# An Antibody on the Small Subunit of Acetolactate Synthase 2

## The two partners

Target, the acetolactate synthase 2 small subunit from Kangiellaceae: MSRTSNIKIIAKNSLGSLERILRLVRHRGFEVSYFEANSYDIEDGLAITMQVTGERQESNLFHQLYKLVDVIEVNLNSHQKVRSCLGND

Starting antibody, heavy-chain (HC) and light-chain (LC) variable domains: VH: EVQLVESGGGLVQPGKSLKLSCEASGFTIRYNNMHWVRQAPGRGLESVAYIEFIRGEPKYADAVKGRFTVSRDNAKNLLFLQMNILKSEDTAMYYCARLQPAHNYWGQGTMVTVSS VL: DIQMTQSPSSLPASLGDRVTINCQASQDIEKQLNWYQQKPGKAPKLLIYYTQFLNDGVPSRFSGSGSGRDSSFTISSLESEDIGSYYCQQSYYYPPTFGPGTKLEIK

Folding the sequences together gives this model.
């Protein structure tokens, strides 16, 4: 069954970080239908939001993303962690 | 090789101050969320403070808010915990930690004892 | 802050037993639940993250499952080296919070 997942990533913005993340997503069999990346100049940080669709469970992608050296956090709804992601479906 | 080494613990009187340090090697503190976690003797683990990679904003547990300050020296790869107005209930082993999955690292801890 | 509970608080068991520890969060934590082992005098060691994934170097006799508020941790066949305290920890809400711990002992 095809599944759509929303993923948020916080990463170090080093050379190749963005490409490495996208390459991983593609090689694990997920199609990217939405992608947004914002850099934080002072912290050399990268905040990524993406929507992916695939027939594999997104938990495998989540697992592999955490193994990337530049990846700091991987969340389904990182900004909503505090308040709304649980109640607002 | 990744290492976290805490220092600065000791015996201190109530109401006094103490500054803990944590030296990281094998990774860069600047690019990571860093945590202070404590464990009172015979008790469980308690988050004390942390500093986020993004924005560098410190956060504190309610029990220490207003008394403790977390900070870092990125050039020296150091994390600090300034502990003011110490109370007997602050007696604990204090750990410096990186709590990210796949890169989860803890120091050996430094003991802080607050007693008369 | 998110409250975490664990049961049992103390668990005597025999070598070879299947043991299970349960953890509950005060709110849905979206499977962002970790399990740590702590031996006396040592720092905690991460065993399982995101409810179910083994950290590198962790034996396959350890496993985790759960969803929503509820998570469980299982050792399929207890070995003497598994003695220690076990803590669940949620990482979905800030600050991360730990369960009160389960002390695993050999009978």
């Amino acid at each position: 069954m095809s599944r759509t997942s929303n993923i948020k990533i916080i990463a170090k913005n080093s050379l190749g970080s963005l490409e490495r993340i996208l390459r991983l997503v593609r090689h694990r069999g997920f199609e990217v239908s939405y992608f947004e990346a914002n850099s934080y100049d002072i912290e050399d940080g990268l905040a990524i939001t993406m929507q992916v669709t695939g027939e594999r469970q997104e938990s495998n992608l989540f697992h592999q993303l955490y193994k990337l050296v530049d990846v700091i956090e991987v969340n389904l709804n990182s900004h909503q962690k505090v308040r709304s992601c649980l109640g607002n479906d | 090789e990744v290492q976290l080494v805490e220092s600065g613990g000791g015996l201190v009187q109530p109401g006094k101050s103490l500054k803990l340090s944590c030296e990281a090697s094998g990774f860069t503190i600047r690019y990571n969320n860093m945590h202070w976690v404590r464990q009172a003797p015979g008790r469980g683990l308690e988050s004390v403070a942390y500093i986020e990679f993004i924005r560098g904003e410190p956060k504190y547990a309610d029990a220490v808010k207003g008394r403790f300050t977390v900070s870092r020296d990125n050039a020296k790869n150091l994390l600090f915990l300034q502990m003011n107005i110490l109370k007997s209930e602050d007696t604990a082993m204090y750990y410096c930690a990186r709590l990210q999955p796949a890169h989860n690292y803890w120091g050996q801890g430094t003991m802080v004892t607050v007693s008369s | 802050d998110i409250q975490m509970t664990q049961s049992p608080s103390s668990l005597p068991a025999s070598l070879g037993d299947r043991v299970t520890i349960n953890c509950q969060a005060s709110q849905d934590i979206e499977k962002q639940l970790n399990w740590y082992q702590q031996k006396p005098g040592k720092a905690p060691k991460l065993l399982i993250y995101y409810t179910q994934f083994l950290n590198d170097g962790v034996p396959s006799r350890f496993s985790g499952s759960g969803s929503g508020r509820d998570s469980s941790f299982t050792i399929s066949s207890l070995e003497s080296e598994d003695i220690g305290s076990y803590y669940c920890q949620q990482s979905y809400y800030y600050p991360p919070t730990f369960g009160p711990g389960t002390k695993l002992e050999i009978k």

Residues are numbered sequentially along each chain, so the antibody numbers differ from those of the standard antibody schemes. Every structure and every effect on binding described here was computed by a structure prediction model; nothing was measured.

## The site

The target offers two kinds of surface. One is built from strands and their edges: Ile10, Ala11, Lys12, Tyr40, Asp44, Gly45, Ile72 and Glu73, with Ile42 and Glu43 close by in a helix. The other is mostly helical, with Glu58, Ser59, Phe62, His63, Tyr66 and Lys67 at its center. Greasy and aromatic patches thus lie among charges of both signs.

In the starting model, HC covers the strand side. HC Phe53 and HC Ile54 pack there, while HC Arg30 forms a salt bridge, a contact between opposite charges, with target Asp44. HC Gln100 and HC Pro101 reach target Tyr66. LC lies over the helix, where LC Tyr49 hydrogen-bonds to His63 and LC Tyr50 packs on Phe62.

## LC Tyr49 and the first CDR loops

The first candidate combines HC Q100D in CDR3, LC D28E in CDR1 and LC Y49W in the framework. It is much less likely to bind, by the model, and the starting design remains the best design so far. HC Gln100 had packed on target Tyr66 and Ile72 and hydrogen-bonded to the backbone of Val71, and LC Tyr49 had bonded to His63; LC Asp28 had no steady contact. The model finds no reliable placement for the new residues. Aspartate is shorter than glutamine and may not reach as far, but the three swaps cannot be separated.

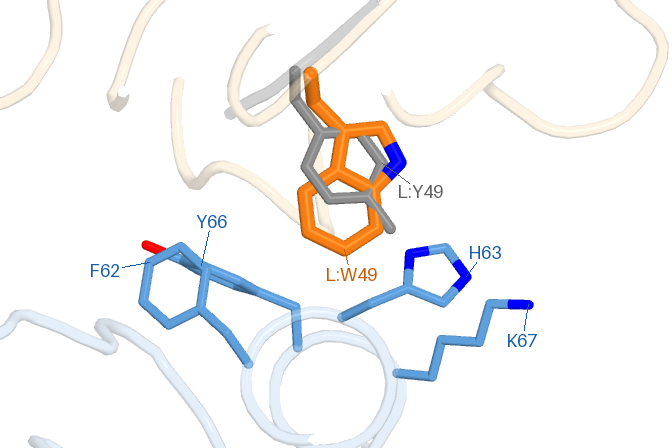
LC Y49W, with the old side chain in gray, the new one in orange and target residues Phe62, His63, Tyr66 and Lys67 in blue; the variant is laid onto the earlier design's pose. In every panel, a dashed line is a polar contact in that particular model; the description keeps to bonds found in a majority of the models.

The next candidate carries HC Y31H and LC Q32F, one swap in each chain's CDR1. Predicted binding is improved, and this becomes the best design so far. HC Tyr31 had packed on target Lys12 and Asp44 and hydrogen-bonded to Asp44; HC His31 keeps only the Lys12 contact. LC Gln32 had bonded to Asn75, whereas LC Phe32 packs on Phe62, Asn75 and Leu76. Elsewhere, HC His103 now hydrogen-bonds to the backbone of Tyr66 and Lys67, and LC Tyr49 packs on Tyr66. The nonpolar ring of LC Phe32 probably suits Phe62 and Leu76, though the pair shares the credit.

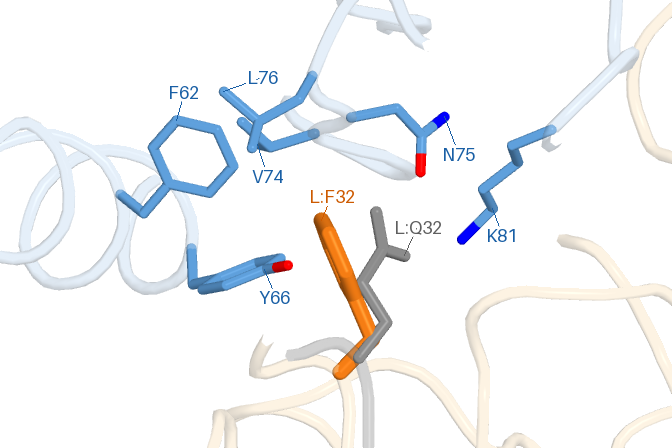
LC Q32F beside target residues Phe62, Tyr66, Val74, Asn75, Leu76 and Lys81.

LC D28S/LC Y49Q returns to two positions already seen. The calculation disfavors it, and the best design so far is kept. LC Asp28 still had no steady contact to lose, while LC Tyr49 had bonded to His63 and packed on Tyr66. Neither new residue is placed with confidence. Glutamine is polar but has no aromatic ring, which may matter beside Tyr66; the double swap leaves this open.

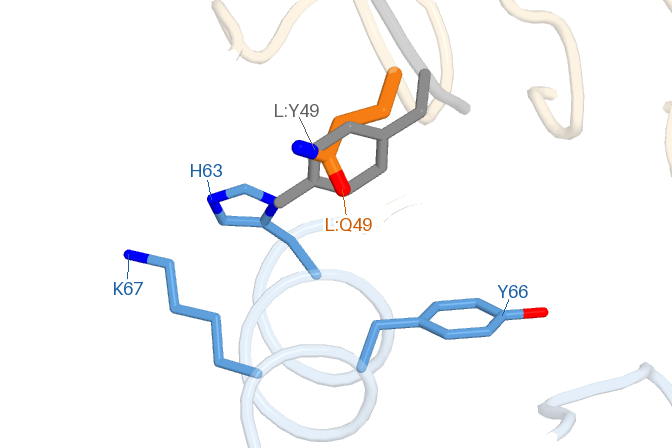
LC Y49Q beside target residues His63, Tyr66 and Lys67.

LC Y49F, made alone, removes only the hydroxyl group of that tyrosine. It is expected to hurt binding, so it is not carried forward. The phenylalanine still packs on target His63 and Tyr66, but the hydrogen bond to His63 is gone, as is the one from HC His103 to the backbone of Lys67. With the ring kept, the lost hydroxyl is the likeliest reason for the drop.

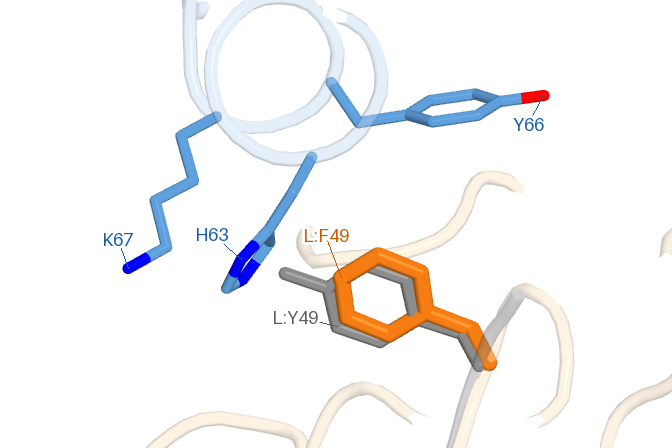
LC Y49F beside target residues His63, Tyr66 and Lys67.

## The HC loops at Glu43, Asp44 and Tyr66

HC R55L in CDR2 is paired with HC P101M in CDR3. Computed binding goes down by a large margin, and the pair is dropped. HC Arg55 had hydrogen-bonded to target Glu43 through its own backbone, and HC Pro101 had packed on Tyr66; the model cannot place either replacement dependably. Because a side-chain swap leaves the backbone's bonding groups in place, the old contacts do not explain so large a loss, nor can it be assigned to one swap.

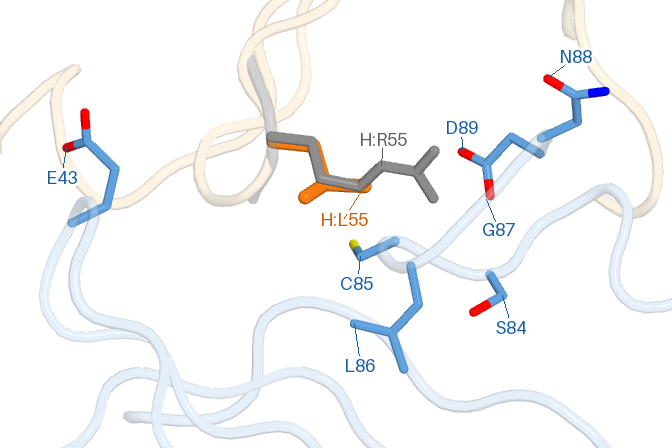
HC R55L, with target residues Glu43, Ser84, Cys85, Leu86, Gly87, Asn88 and Asp89 drawn.

Another candidate joins HC R30Y in CDR1, LC D28S in CDR1 and LC D56W in CDR2. By the model it is far less likely to bind, and the best design so far stands. HC Arg30 had formed a salt bridge with target Asp44, packed on Glu43 and hydrogen-bonded to the backbone of Ile42. LC Asp56 had only grazed Lys67, and LC Asp28 had no steady contact. None of the three new residues has a trustworthy position. Tyrosine carries no positive charge to offer Asp44, a plausible part of the loss, but the swaps were tested only together.

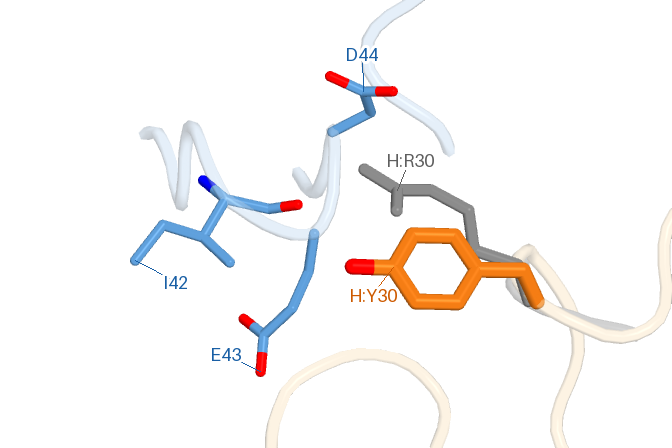
HC R30Y beside target residues Ile42, Glu43 and Asp44, with the variant laid onto the earlier design's pose.

HC H103L stands alone in CDR3. Predicted binding is sharply reduced, and the histidine stays. Its side chain had hydrogen-bonded to the backbone of target Tyr66 and Lys67, and the model gives no dependable pose for the leucine. A nonpolar leucine side chain cannot form such bonds, which probably accounts for much of the drop.

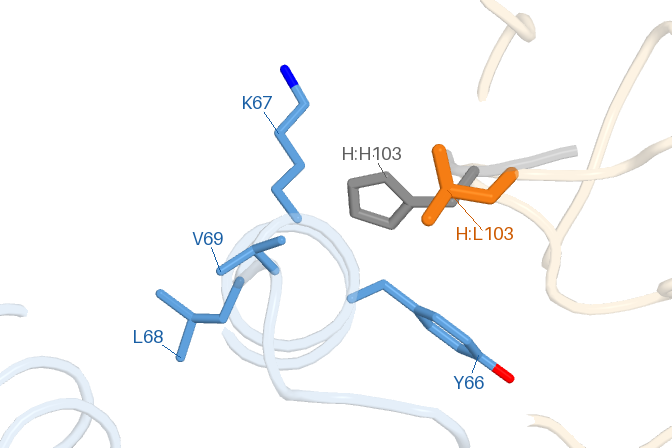
HC H103L beside target residues Tyr66, Lys67, Leu68 and Val69.

## LC CDR3 and the charged residues

LC Y94K puts a lysine in CDR3. The calculation favors it, and it joins the best design so far. LC Tyr94 had packed on target Lys81; LC Lys94 instead forms a salt bridge with Glu73. LC Glu30 also gains packing on Leu76, and LC Tyr49 on His63. The attraction between lysine and the acidic Glu73 is the simplest explanation.

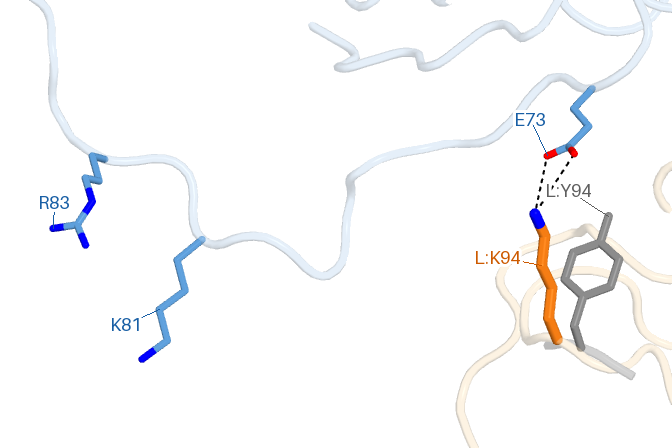
LC Y94K beside target residues Glu73, Lys81 and Arg83.

HC H31Y/HC R55G/HC H103F changes all three HC CDRs. It is expected to hurt binding badly and is set aside. HC His31 had packed on target Lys12. HC Arg55 had packed on and hydrogen-bonded to Tyr40, besides its backbone bond to Glu43, and HC His103 had held the backbone of Tyr66 and Lys67. No new residue is placed with confidence. Like leucine, phenylalanine has no side-chain group to hydrogen-bond at position 103, which may contribute, but the shares of the three swaps are unknown.

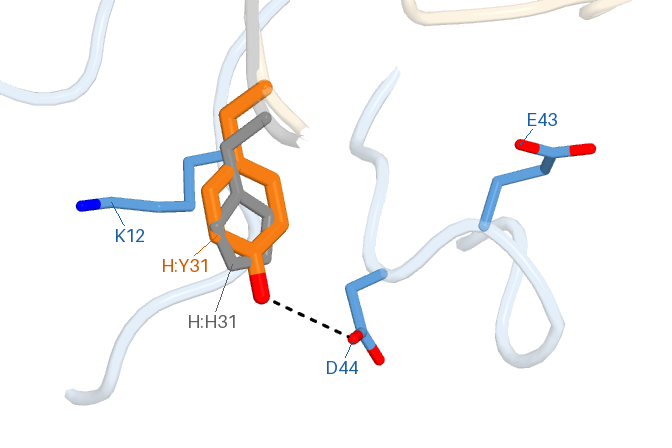
HC H31Y beside target residues Lys12, Glu43 and Asp44.

LC D56F is a single swap in CDR2. Computed binding goes down, and the aspartate is retained. In the current best design, LC Asp56 makes a salt bridge with target Lys67, while LC Phe56 has no steady contact. HC Arg55 also loses its hydrogen bond to Tyr40, and HC Ala102 its packing on Lys67. The missing negative charge opposite Lys67 is the likely cause.

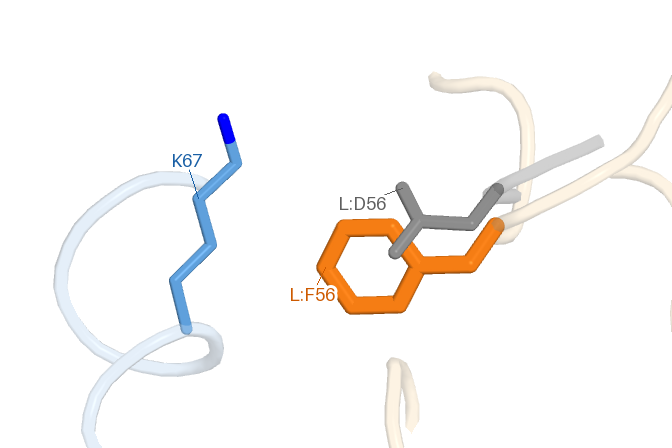
LC D56F beside target residue Lys67.

## The tip of HC CDR3 and LC CDR1

HC A102M enlarges a small CDR3 side chain. It is less likely to bind, by the model, and is not kept. HC Ala102 had packed on target Tyr66 and Lys67; HC Met102 touches only Tyr66. HC Gln100 gains packing on Tyr66 and LC Tyr49 on Phe62, but HC His103 loses its bond to the backbone of Tyr66, LC Tyr49 its packing on His63, and LC Glu30 its packing on Leu76. The bulkier methionine may be disturbing its neighbors.

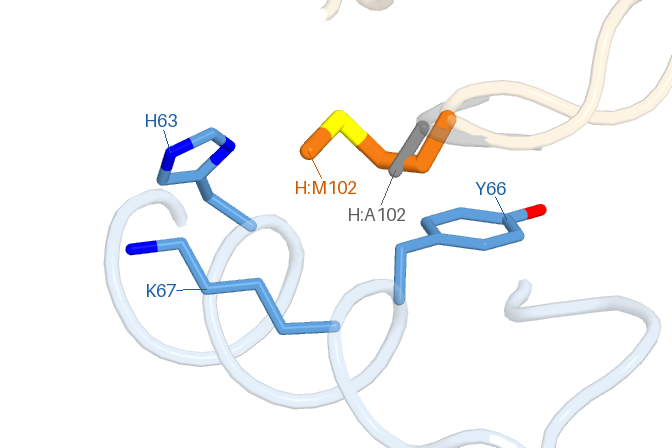
HC A102M beside target residues His63, Tyr66 and Lys67.

HC A102M/HC H103R/LC K31Y sets the same methionine beside two further swaps. Predicted binding is improved, and all three enter the best design so far. HC Met102 now packs on both target Tyr66 and Lys67. HC Arg103 keeps the histidine's bonds to the backbone of those residues and adds packing on Val69. LC Lys31 had no steady contact, whereas LC Tyr31 packs on Gln57, Glu58, Ser59 and Phe62 and hydrogen-bonds to Glu58. LC Tyr50 gains bonds to Tyr66 and to the backbone of Val74, though it loses packing on Ser59. HC Arg55 gives up its bond to Tyr40, and LC Tyr49 its packing on Tyr66. Since the methionine alone was disfavored, one or both of its partners probably matter; which one is not resolved.

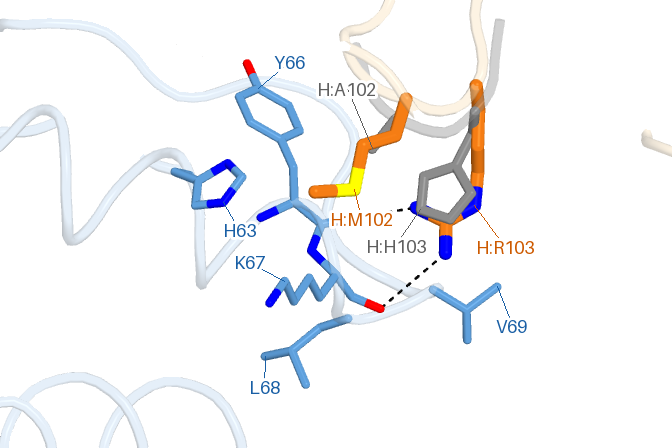
HC H103R and HC A102M beside target residues His63, Tyr66, Lys67, Leu68 and Val69.

## HC Glu52 and the middle of LC CDR3

HC E52Q neutralizes an acid in CDR2. The calculation disfavors it, and the glutamate remains. This is puzzling, because HC Glu52 sits near target Glu73, a like charge, and HC Gln52 makes no steady contact. LC Tyr31 loses its packing on Gln57 and its bond to Glu58, changes that accompany the drop without explaining how the swap causes them.

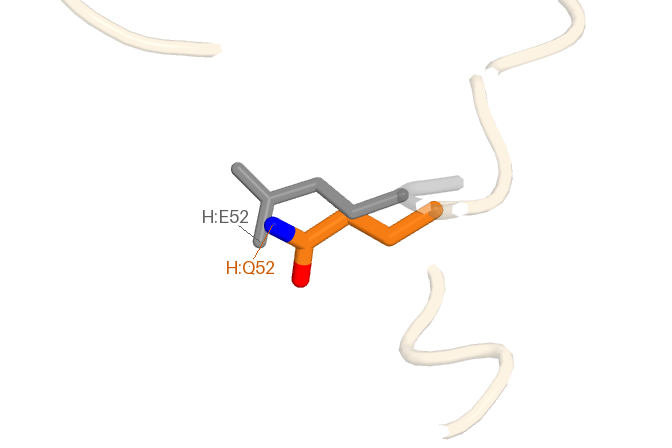
HC E52Q, with no target residue close enough to be drawn.

LC S91Y brings a large ring into CDR3. It is expected to hurt binding, and the best design so far is unchanged. LC Ser91 only brushes target Asn75, and LC Tyr91 does little more against Phe62. HC Met102 gains packing on His63, LC Tyr49 on Phe62 and LC Tyr50 on Leu76, yet LC Tyr31 loses Gln57 and its bond to Glu58, and LC Glu30 loses Leu76. The added bulk may crowd the neighboring loops.

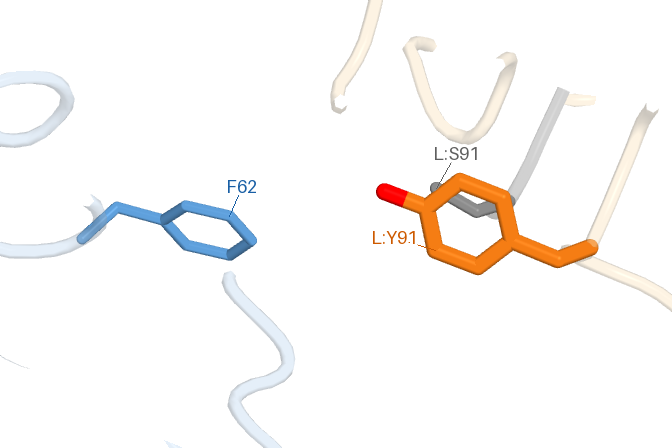
LC S91Y beside target residue Phe62.

LC S91N/LC Y92L alters two adjacent CDR3 residues. By the model this candidate is far less likely to bind, and neither swap is kept. LC Tyr92 had packed on target Leu76 and His79, but LC Leu92 has no steady contact, and neither does LC Asn91. HC Phe53 also loses Lys12. Leucine lacks the broad aromatic ring of tyrosine, a possible reason, though the two swaps are not separated.

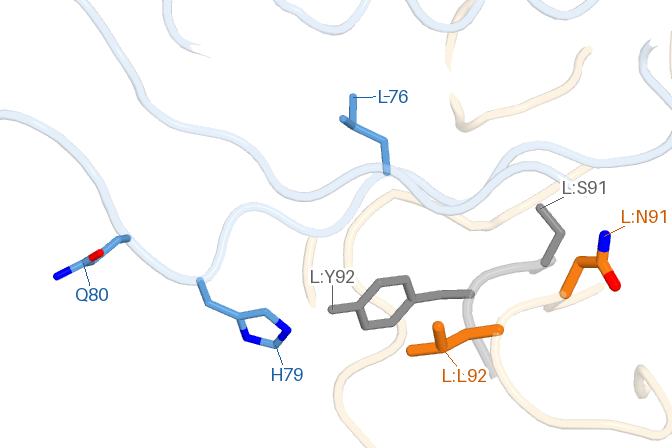
LC Y92L and LC S91N beside target residues Leu76, His79 and Gln80.

## The HC face on the strands

HC N32K adds a positive charge in CDR1. Computed binding goes down steeply, and the asparagine stays. HC Asn32 barely meets target Ile72, while HC Lys32 packs on both Ile72 and Glu73, which looks like a gain. Yet HC Arg30 loses its salt bridge with Asp44, and LC Phe32 its packing on Asn75. The larger lysine may unsettle contacts around it, at a predicted cost greater than the gain.

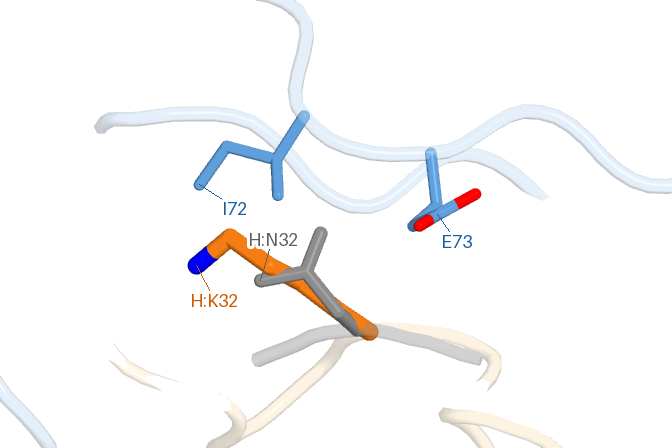
HC N32K beside target residues Ile72 and Glu73, with the old binder laid onto the new pose.

HC F53S in CDR2 comes with LC Y93F in CDR3. Predicted binding is greatly reduced, and both original residues are kept. HC Phe53 had packed on target Ile10, Ala11, Lys12, Glu43, Gly45 and Ile72; HC Ser53 merely skims Ile10 and Ile72. LC residue 93 has no steady contact before or after. HC Arg30 also loses its bond to the backbone of Ile42. Small, polar serine probably cannot fill the phenylalanine's place, although the pairing leaves some doubt.

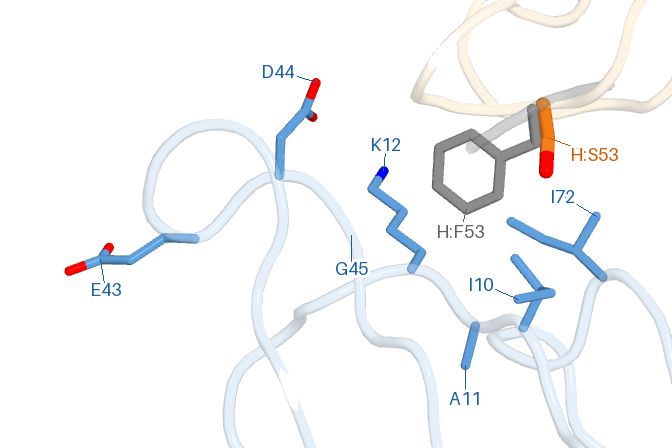
HC F53S beside target residues Ile10, Ala11, Lys12, Glu43, Asp44, Gly45 and Ile72.

## The end of LC CDR3

LC P96Y replaces a proline that has no steady contact with the target. It is more likely to bind, by the model, and becomes the best design so far. LC Tyr96 only just reaches target Glu73. Meanwhile LC Glu30 and LC Tyr92 lose packing on Leu76, LC Phe32 loses Asn75, and LC Glu30 now sits near the like-charged Glu58. These contacts do not explain the gain.

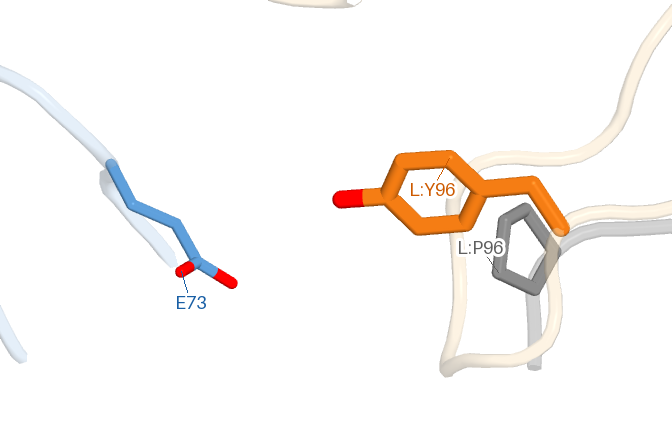
LC P96Y beside target residue Glu73.

## The resulting antibody

The last candidate is also the best overall, and its predicted binding is far better than that of the starting design. It carries HC Y31H/HC A102M/HC H103R and LC K31Y/LC Q32F/LC Y94K/LC P96Y, and the model is confident of its interface.

Final antibody, HC and LC variable domains: VH: EVQLVESGGGLVQPGKSLKLSCEASGFTIRHNNMHWVRQAPGRGLESVAYIEFIRGEPKYADAVKGRFTVSRDNAKNLLFLQMNILKSEDTAMYYCARLQPMRNYWGQGTMVTVSS VL: DIQMTQSPSSLPASLGDRVTINCQASQDIEYFLNWYQQKPGKAPKLLIYYTQFLNDGVPSRFSGSGSGRDSSFTISSLESEDIGSYYCQQSYYKPYTFGPGTKLEIK

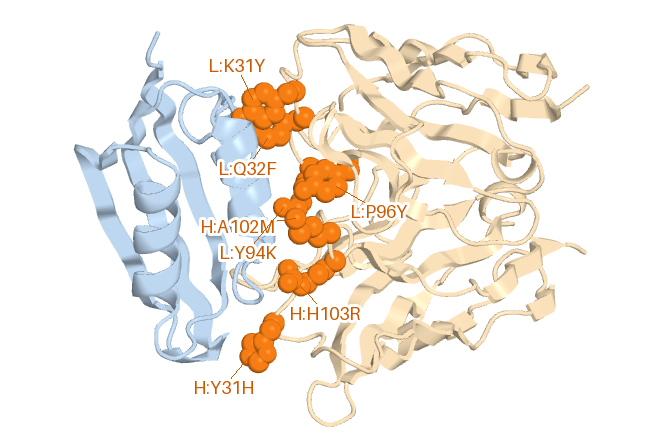
The whole final complex, with the target in pale blue, the binder in pale orange and the side chains that differ from the start as orange spheres.

## What this target wants from a binder

On the strand side, the predictions favor a large aromatic residue at HC 53, against Ile10, Ala11, Gly45 and Ile72, and a positive charge at HC 30, facing Asp44. Both lessons come from swaps made in company, so they are likely rather than settled. At HC 32, the small asparagine is preferred to lysine, even though the lysine makes more contact of its own.

At the tip of HC CDR3, position 103 needs a side chain that can hydrogen-bond to the backbone of Tyr66 and Lys67. Histidine and arginine both do so in the models, while leucine alone is strongly disfavored and phenylalanine fails in company. Methionine at HC 102 is favored only alongside HC Arg103 and LC Tyr31.

On the helix, LC 49 calls for tyrosine, with both its ring and its hydroxyl: removing the hydroxyl alone lowers predicted binding, and neither tryptophan nor glutamine succeeds in combination. Aromatic residues at LC 31 and LC 32 suit the surface around Phe62, though each arrived with other swaps.

Charge should match its surroundings. Lysine at LC 94 pairs with Glu73, and aspartate at LC 56 pairs with Lys67; both effects were seen in single swaps. The rule has limits, since neutralizing HC Glu52 near Glu73 is disfavored for reasons the contacts do not show. The predictions also advise against a bulky tyrosine at LC 91, while the benefit of tyrosine at LC 96 is best treated as a computed result still lacking an explanation.